Changing an antibody Fv against a Cytophagales copper ion binding protein

The starting design is an antibody Fv modelled across helix, strand and loop surfaces of a copper ion binding protein from Cytophagales. Every structure and effect described here comes from computation, not experiment.

Target sequence: MIDLKVSDWPGQSDIFQTVEFQTIELPVKGMTCSGCESHVTHAVGELAGVKEVKASYEKGNAIVKYDPDKVEKDKIVEAINKTGYKVVEKPNNQ

Starting design: VH: QVQLQQSGAELVKPGASVKLSCKASGYTSDNYEIQWVKQRPGQGLEWIGEIVSDKGKANYNQKFKGKATLTVDTSSSTAYMQLSSLTSEDSAVYYCANFQLPTGYWGQGTTLTVSS VL: DVVMTQTPLSLPVSLGDQASISCRSSQSLVDSDGDIYLHWYLQKPGQSPKLLIYKVSNLYSGVPDRFSGSGSGTDFTLKISRVEAEDLGVYFCSQDTYTPWTFGGGTKLEIK

This is the structural model for those sequences.
């Protein structure tokens, strides 16, 4: 006898809750203090689809977790550049 | 510096519809998310859904499909939630919010009373 | 849906006491990256919820260090080392690892 288990029914929480976030590291030039980090995190963090952003002047980067269905990488780069700091492309990653 | 300003309290009759507003200001981008949350007196918080301002795409909690309709007017930076076929169960405070990290902003809430 | 269960529902304290609030999820909140999007809010009477702690243990800006968060997987705790009058109100845990986003039922911290 073959029975469908309750867990196989549509509408269970683990069937439709998958969101595929991407995490990207962006090298950022011009940040020199924690205030600079805050400018980047507020500008990027306001964008639709950005789940989390961390900026570090010591590492010279911004690490962004985002939903690619809601926002494209180019918009994240644009938001950082509008703060007056500059995204610098790494040679081997795109 | 982001602010979410919600419309005033509403008193409506059962069976009617109501449209609540949430004006966003202080964003540096024209592409942001607005979340909607329901809080009944003495109850917890319930996520209704979200809308992306740029494309007007909404995602709903299944419990609120058919009850809530989310829209946005990008020219005025105002998000709307329409609640239809109102019953006493819809009486609540409704919040618009932004849950993104490390920020997080809540509107002041709109009280909806559904009364015969 | 992920069910968030808070205990206790009411927590009467004297000023200066330690306080501990529990939040349990019906399934693990660890995502595929190893991140846990479990947060704590305080709602004072007549106000909107305010973020206290994000991602289990990170204090939001301006939150006093008498607040701390801990936990893993499905079992999470908010602690207040010395309760002050400004800490009174209703505390909520929330998760946004999975949609729909869900909240605990709240814990009212009040003077006994």
């Amino acid at each position: 006898m073959i029975d469908l288990k309750v867990s196989d029914w549509p509408g269970q929480s683990d069937i439709f809750q998958t969101v595929e976030f991407q995490t990207i590291e962006l090298p950022v030039k011009g940040m020199t203090c924690s205030g600079c980090e805050s400018h980047v995190t507020h500008a990027v963090g306001e964008l639709a689809g950005v789940k989390e952003v961390k900026a570090s002047y010591e590492k010279g980067n911004a690490i962004v977790k985002y939903d690619p269905d809601k926002v494209e990488k180019d918009k994240i780069v644009e938001a950082i550049n509008k703060t007056g700091y500059k995204v610098v492309e790494k040679p081997n990653n795109q | 510096q982001v602010q979410l300003q919600q419309s005033g309290a509403e008193l409506v009759k059962p069976g009617a519809s109501v449209k609540l507003s949430c004006k966003a200001s202080g964003y540096t981008s024209d592409n942001y998310e607005i979340q909607w949350v329901k809080q009944r007196p003495g109850q917890g918080l319930e996520w209704i859904g979200e809308i992306v301002s740029d494309k007007g795409k909404a995602n709903y909690n299944q419990k609120f499909k058919g009850k809530a309709t989310l829209t946005v007017d990008t020219s005025s930076s105002t998000a709307y939630m329409q609640l239809s076929s109102l019953t006493s169960e819809d009486s609540a405070v409704y919040y618009c919010a932004n849950f993104q990290l490390p920020t997080g902003y809540w509107g002041q809430g709109t009280t909806l009373t559904v009364s015969s | 849906d992920v069910v968030m269960t808070q205990t206790p529902l009411s927590l009467p304290v004297s000023l200066g006491d330690q306080a501990s609030i529990s939040c349990r999820s019906s399934q693990s909140l660890v995502d595929s990256d190893g991140d846990i999007y479990l947060h704590w809010y305080l709602q004072k009477p007549g106000q909107s919820p305010k973020l206290l702690i994000y991602k289990v243990s990170n204090l939001y800006s301006g939150v006093p260090d008498r607040f701390s968060g801990s936990g893993s997987g499905t079992d999470f705790t908010l602690k207040i080392s010395r309760v002050e009058a400004e800490d009174l109100g209703v505390y909520f845990c929330s998760q946004d690892t999975y949609t729909p986003w869900t909240f605990g039922g709240g814990t009212k911290l009040e003077i006994k």

Numbering is sequential along each chain. Binder residues carry VH or VL, and the rest are the target's. VH CDR-H1 lies against E46 and A48, VH E33 and E50 pair with K70, and CDR-H3 meets the backbone around G45 to K51. VL aspartates pair with K51 and K65. Each variant is built on the best design so far, the incumbent, and compared with it.

The first variant combines VH Y27L, VH N31D and VL Y98K. The old residues respectively rest on E46, share a backbone hydrogen bond with A48 and graze Q17. With these installed, the binder is predicted to prove inferior. VH D31 adds a salt bridge to K75, but VH Q100 loses its bonds to the G45 and V50 backbone, which may outweigh it.

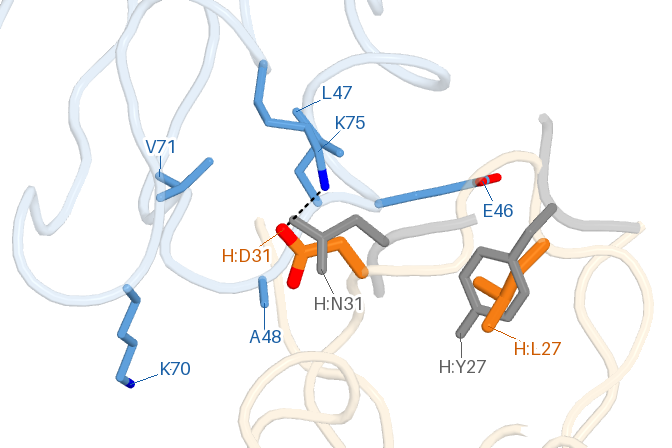
VH N31D and Y27L near E46, A48 and K75, with old side chains gray, new ones orange and target residues blue. Here and below, any dashes link polar atoms that lie close in one sampled model; only those that persist from model to model count as bonds in the text.

Next come VL D31Y, D35E and Y98S. Both CDR-L1 aspartates pair with K65, while the tyrosine grazes Q17. Flag on this set: possible loss of predicted affinity. Both salt bridges go, VL Y31 reaches V19 and F21, and the pose shifts, perhaps drawn by the new ring.

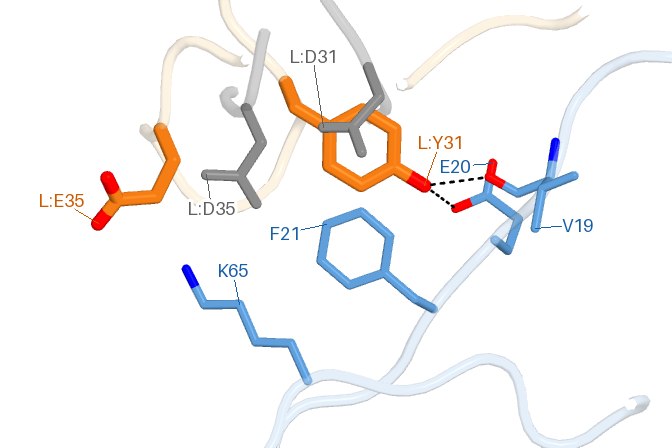
VL D31Y and D35E with V19, F21 and K65.

VH G26R replaces a glycine that only brushes E46. This variant shows essentially unchanged modelled binding. The arginine also only brushes E46, so its charge apparently finds no partner.

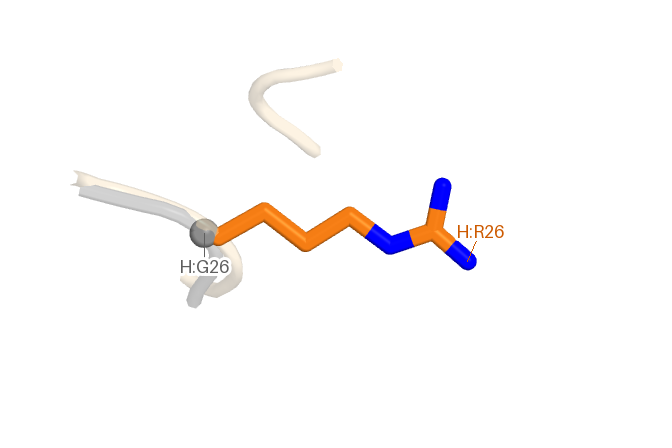
VH G26R, with no target residue close enough to draw.

VH T28S trims a CDR-H1 threonine that bonds to E46 through backbone and side chain. With it installed, the binder is expected to be about equivalent. Only the backbone bond survives, suggesting the side-chain bond adds little.

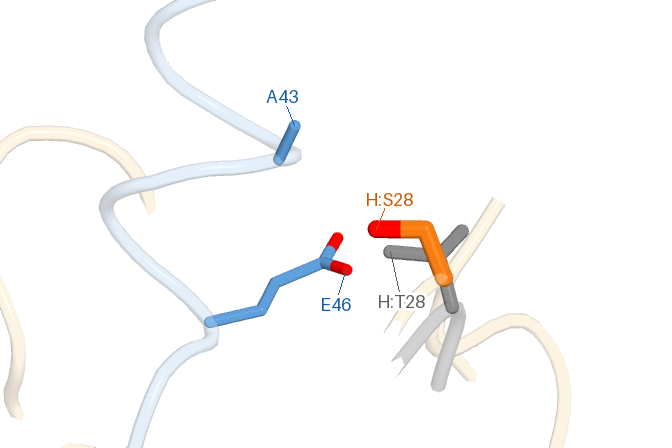
VH T28S beside A43 and E46.

VH L101N changes a CDR-H3 leucine that packs against E52 and pairs with the K51 backbone. Flag on L101N: possible gain in predicted affinity, and it becomes the incumbent. The asparagine rests on G45 instead. CDR-H1 also resettles: VH T28 releases E46, VH D30 pairs with K75, and VH N31 bonds to the A48 and K70 backbone. The benefit may come from shedding the leucine and allowing this rearrangement.

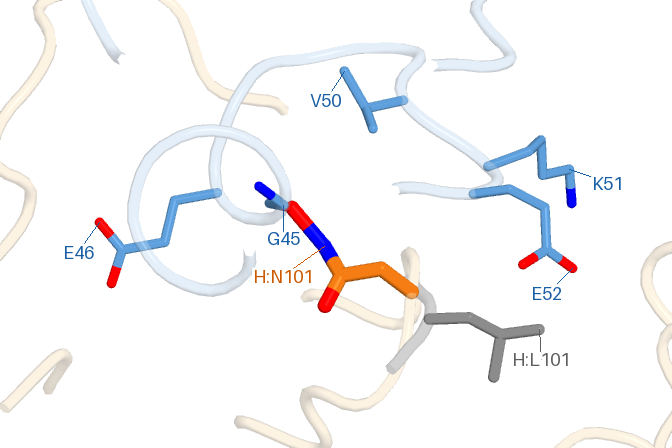
VH L101N among G45, K51 and E52.

VH S29I, VL K55R and VL Y98G follow. The serine grazes L47 and K75, the lysine pairs with E52, and the tyrosine now lies on F16. This variant shows reduced predicted binding. The isoleucine packs against L47, E78, A79 and K82 and the arginine keeps the salt bridge, but the glycine leaves F16. That lost packing is a plausible cost, though not isolated.

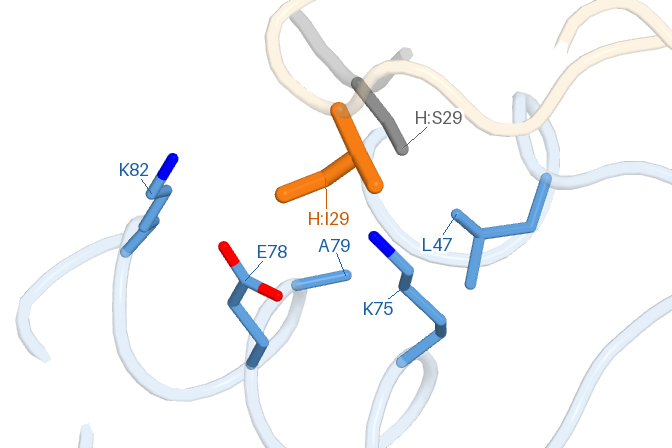
VH S29I with L47, K75, E78, A79 and K82.

VL K55A removes the CDR-L2 lysine that packs and pairs with E52. With alanine installed, the binder is predicted to be about equivalent. Both contacts vanish, so this salt bridge seems dispensable, as exposed ones often are.

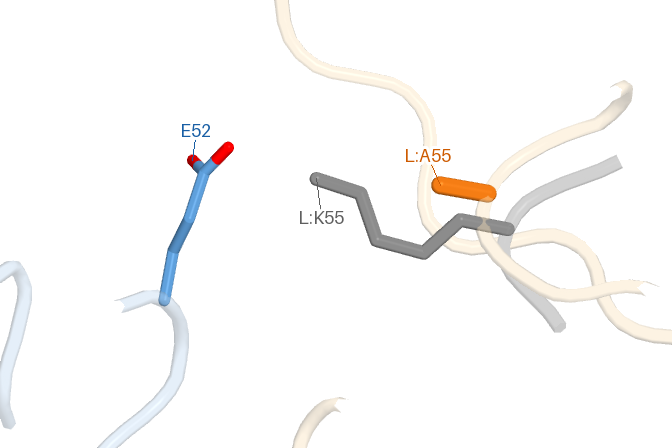
VL K55A opposite E52.

Another variant joins VH N31D, N59Q and N101H. VH N31 bonds to the A48 and K70 backbone and packs on V71 and K75, VH N59 grazes K70, and VH N101 rests on G45. Flag on these: possible loss of predicted affinity. VH D31 pairs with K75, but VH D30 loses that pairing and VH K55 leaves K70 and E72. The histidine only skims K51. The new salt bridge looks like a trade rather than an addition.

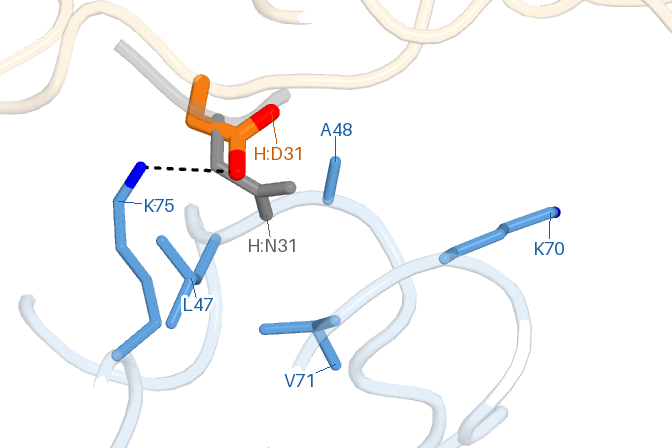
VH N31D with A48, K70, V71 and K75.

VL D31L, D35E and D96G alter two aspartates paired with K65 and one paired with K51. The variant shows roughly unchanged modelled binding. All those salt bridges disappear, although VL G96 keeps the backbone bond to K51. New bonds from VH E33 and N101 to the G49 and K51 backbone may compensate.

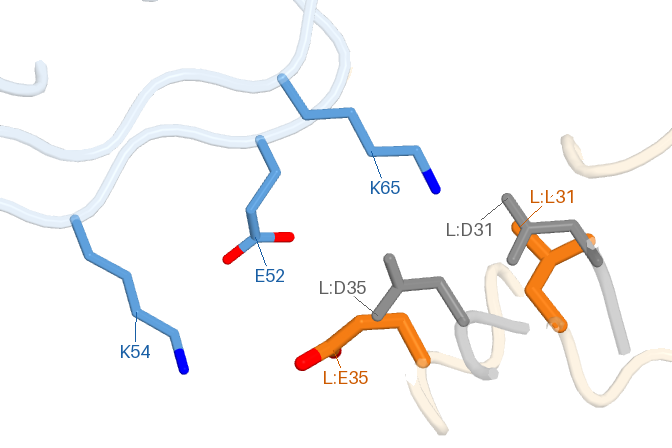
VL D35E and D31L near E52, K54 and K65.

VH T28S, VH N101G and VL T99L arrive together. The VH threonine now grazes E46 and K82, the asparagine rests on G45, and the CDR-L3 threonine brushes F16. With these installed, the binder is predicted to prove superior, and all three are carried forward. VL L99 packs against V19 and pairs backbone to backbone with Q17, VH S28 bonds through its backbone to K82, and VH G101 barely meets the target. Leucine suits the nonpolar V19, but no single change can be credited.

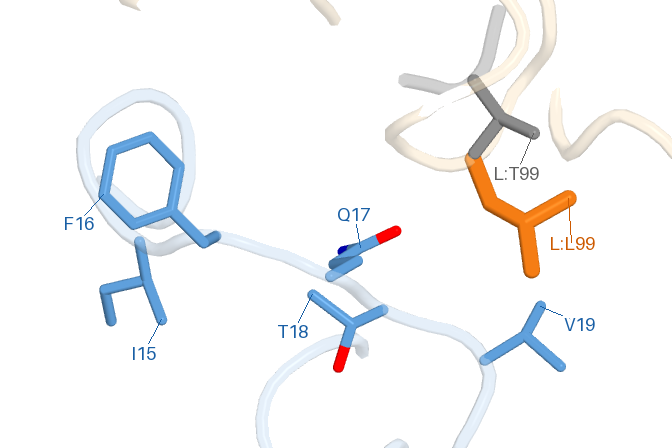
VL T99L along the target stretch from I15 to V19.

VH Y105K replaces a CDR-H3 tyrosine that, in the new incumbent, packs on E46 and hydrogen bonds to it. Flag on Y105K: possible loss of predicted affinity. The lysine makes no lasting contact, so an opposite charge apparently cannot replace a well-placed tyrosine.

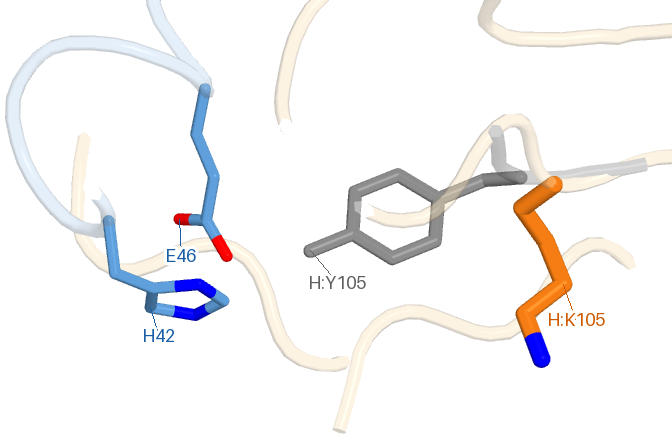
VH Y105K near H42 and E46.

VH Y105F removes just the hydroxyl from that same E46 partner. This variant shows reduced predicted binding. The packing goes along with the hydrogen bond, suggesting that the hydroxyl holds the ring against the glutamate.

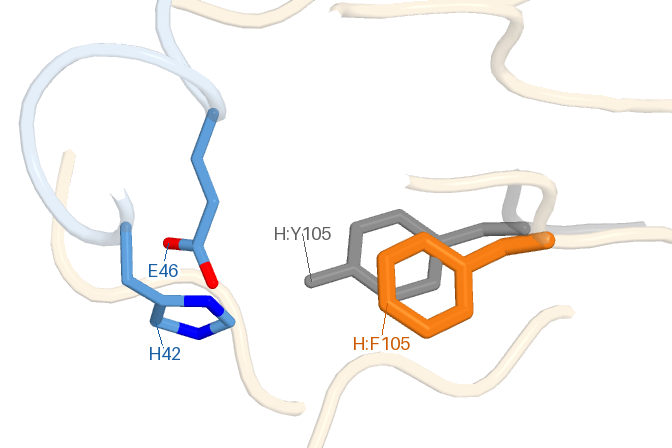
VH Y105F near H42 and E46.

Next are VH Y27W, VH E33Y and VL Y37L. VH Y27 rests on E46, VH E33 engages A48, G49 and K70, and VL Y37 packs on K51 and E52 while bonding to K65. With these installed, the binder is predicted to be far inferior. The pose shifts, the tryptophan and leucine lose those partners, and VH Y33 reaches K70 without a salt bridge. Disturbing several anchors at once probably explains the size of the drop.

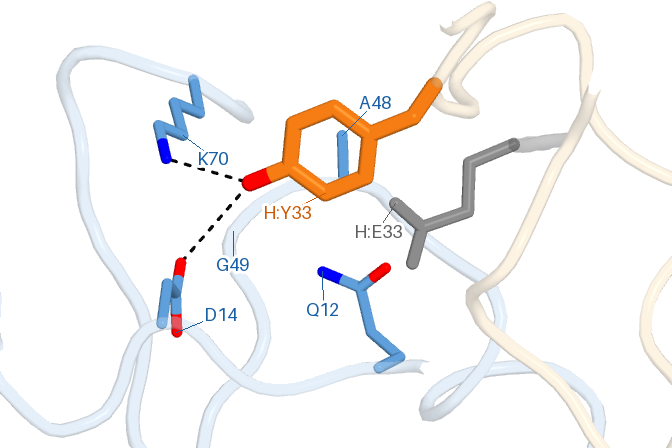
VH E33Y with A48, G49 and K70.

VL D96S changes the CDR-L3 aspartate that holds K51 by a salt bridge and a backbone bond. Flag on D96S: possible loss of predicted affinity. Serine keeps the backbone bond and offers a neutral hydrogen bond. The charge seems useful here, although the earlier glycine variant tolerated its loss amid other changes.

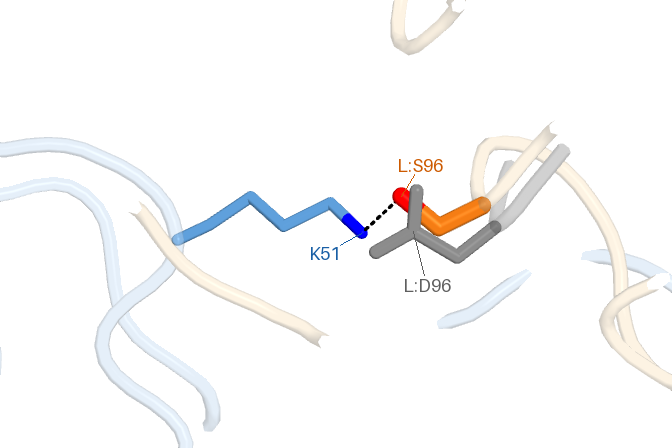
VL D96S beside K51.

VH Y105L, VL S28Q and VL D31F change the tyrosine on E46, a serine with no steady contact and an aspartate paired with K65. The variant shows greatly reduced modelled binding. Neither leucine nor glutamine engages, VL F31 packs on F21, and the pose shifts, taking VL Y37 off K51 and E52. As with VL D31Y, the ring may favor a different pose, here compounded by losing VH Y105.

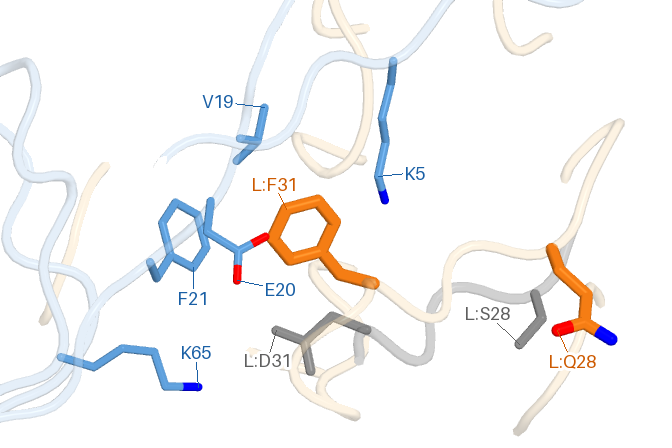
VL D31F and S28Q with V19, F21 and K65.

VH N59K, VL Y98E and VL W101F replace residues that respectively graze K70, pack on F16 and T18, and graze V19. With these installed, the binder is expected to be inferior. None of the replacements holds a steady contact. Losing the tyrosine's packing is the likeliest cost, since glutamate suits F16 poorly.

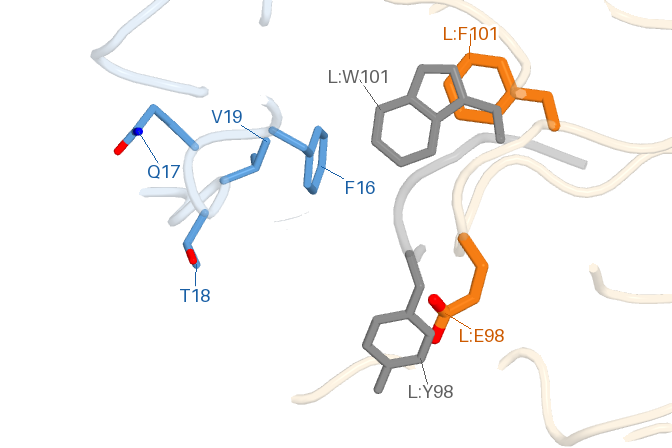
VL Y98E and W101F near F16, T18 and V19.

VH N31Y, Y32K and K57R change the asparagine lodged among A48, K70, V71 and K75, a tyrosine skimming E46 to A48, and a lysine grazing D69. Flag on this set: possible large loss of predicted affinity. VH Y31 makes contacts of its own and VH R57 bonds to the D69 backbone, but the pose shifts and VH S28, D30 and K55 lose their holds on K82, K75 and K70. The tyrosine may be too bulky for this spot.

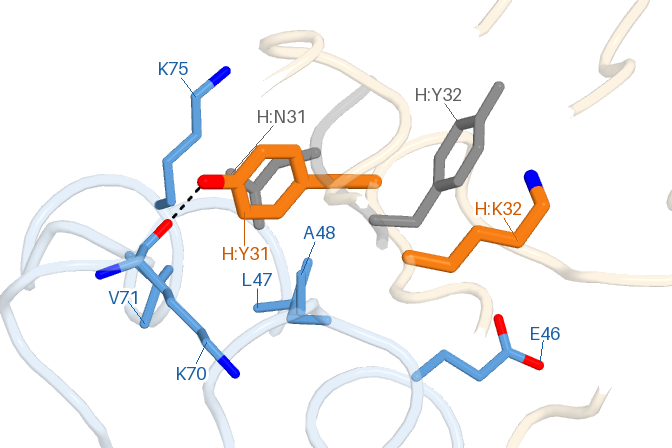
VH N31Y and Y32K near E46, A48, K70 and K75.

The best design overall differs from the start by VH T28S, VH L101G and VL T99L. It is predicted to bind far better than the start, with moderate confidence in the modelled interface.

Final design: VH: QVQLQQSGAELVKPGASVKLSCKASGYSSDNYEIQWVKQRPGQGLEWIGEIVSDKGKANYNQKFKGKATLTVDTSSSTAYMQLSSLTSEDSAVYYCANFQGPTGYWGQGTTLTVSS VL: DVVMTQTPLSLPVSLGDQASISCRSSQSLVDSDGDIYLHWYLQKPGQSPKLLIYKVSNLYSGVPDRFSGSGSGTDFTLKISRVEAEDLGVYFCSQDTYLPWTFGGGTKLEIK

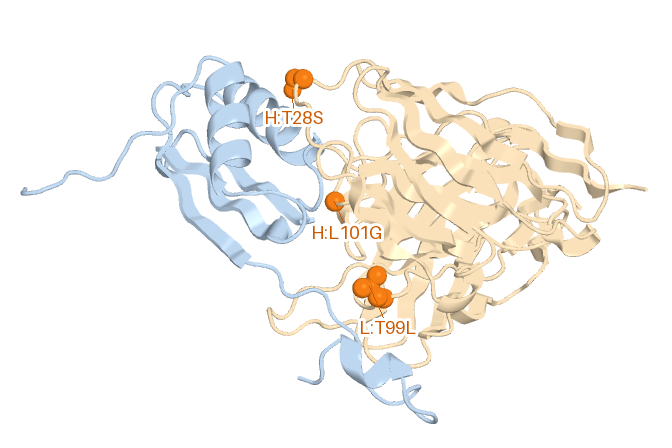
The final complex, with the target pale blue, the binder pale orange and side chains that differ from the start as orange spheres.

The predictions favor tyrosine at VH 105 against E46, hydroxyl included, and aspartate at VL 96 against K51. Single changes support both. They also favor asparagine over leucine at VH 101, with glycine there in the best design. Combined changes give softer support to leucine at VL 99 on V19, tyrosines at VL 98 on F16 and VL 37 on K51 and E52, asparagine at VH 31, and glutamate at VH 33 for K70.

Acidic side chains face the target's lysines throughout, but salt bridges differ in predicted value: VL K55 can go, and the VH D31 pairing with K75 appears only in poorer variants. The predictions argue against aromatic residues at VL 31 or VH 31, and against gaining a contact at the price of shifting the pose.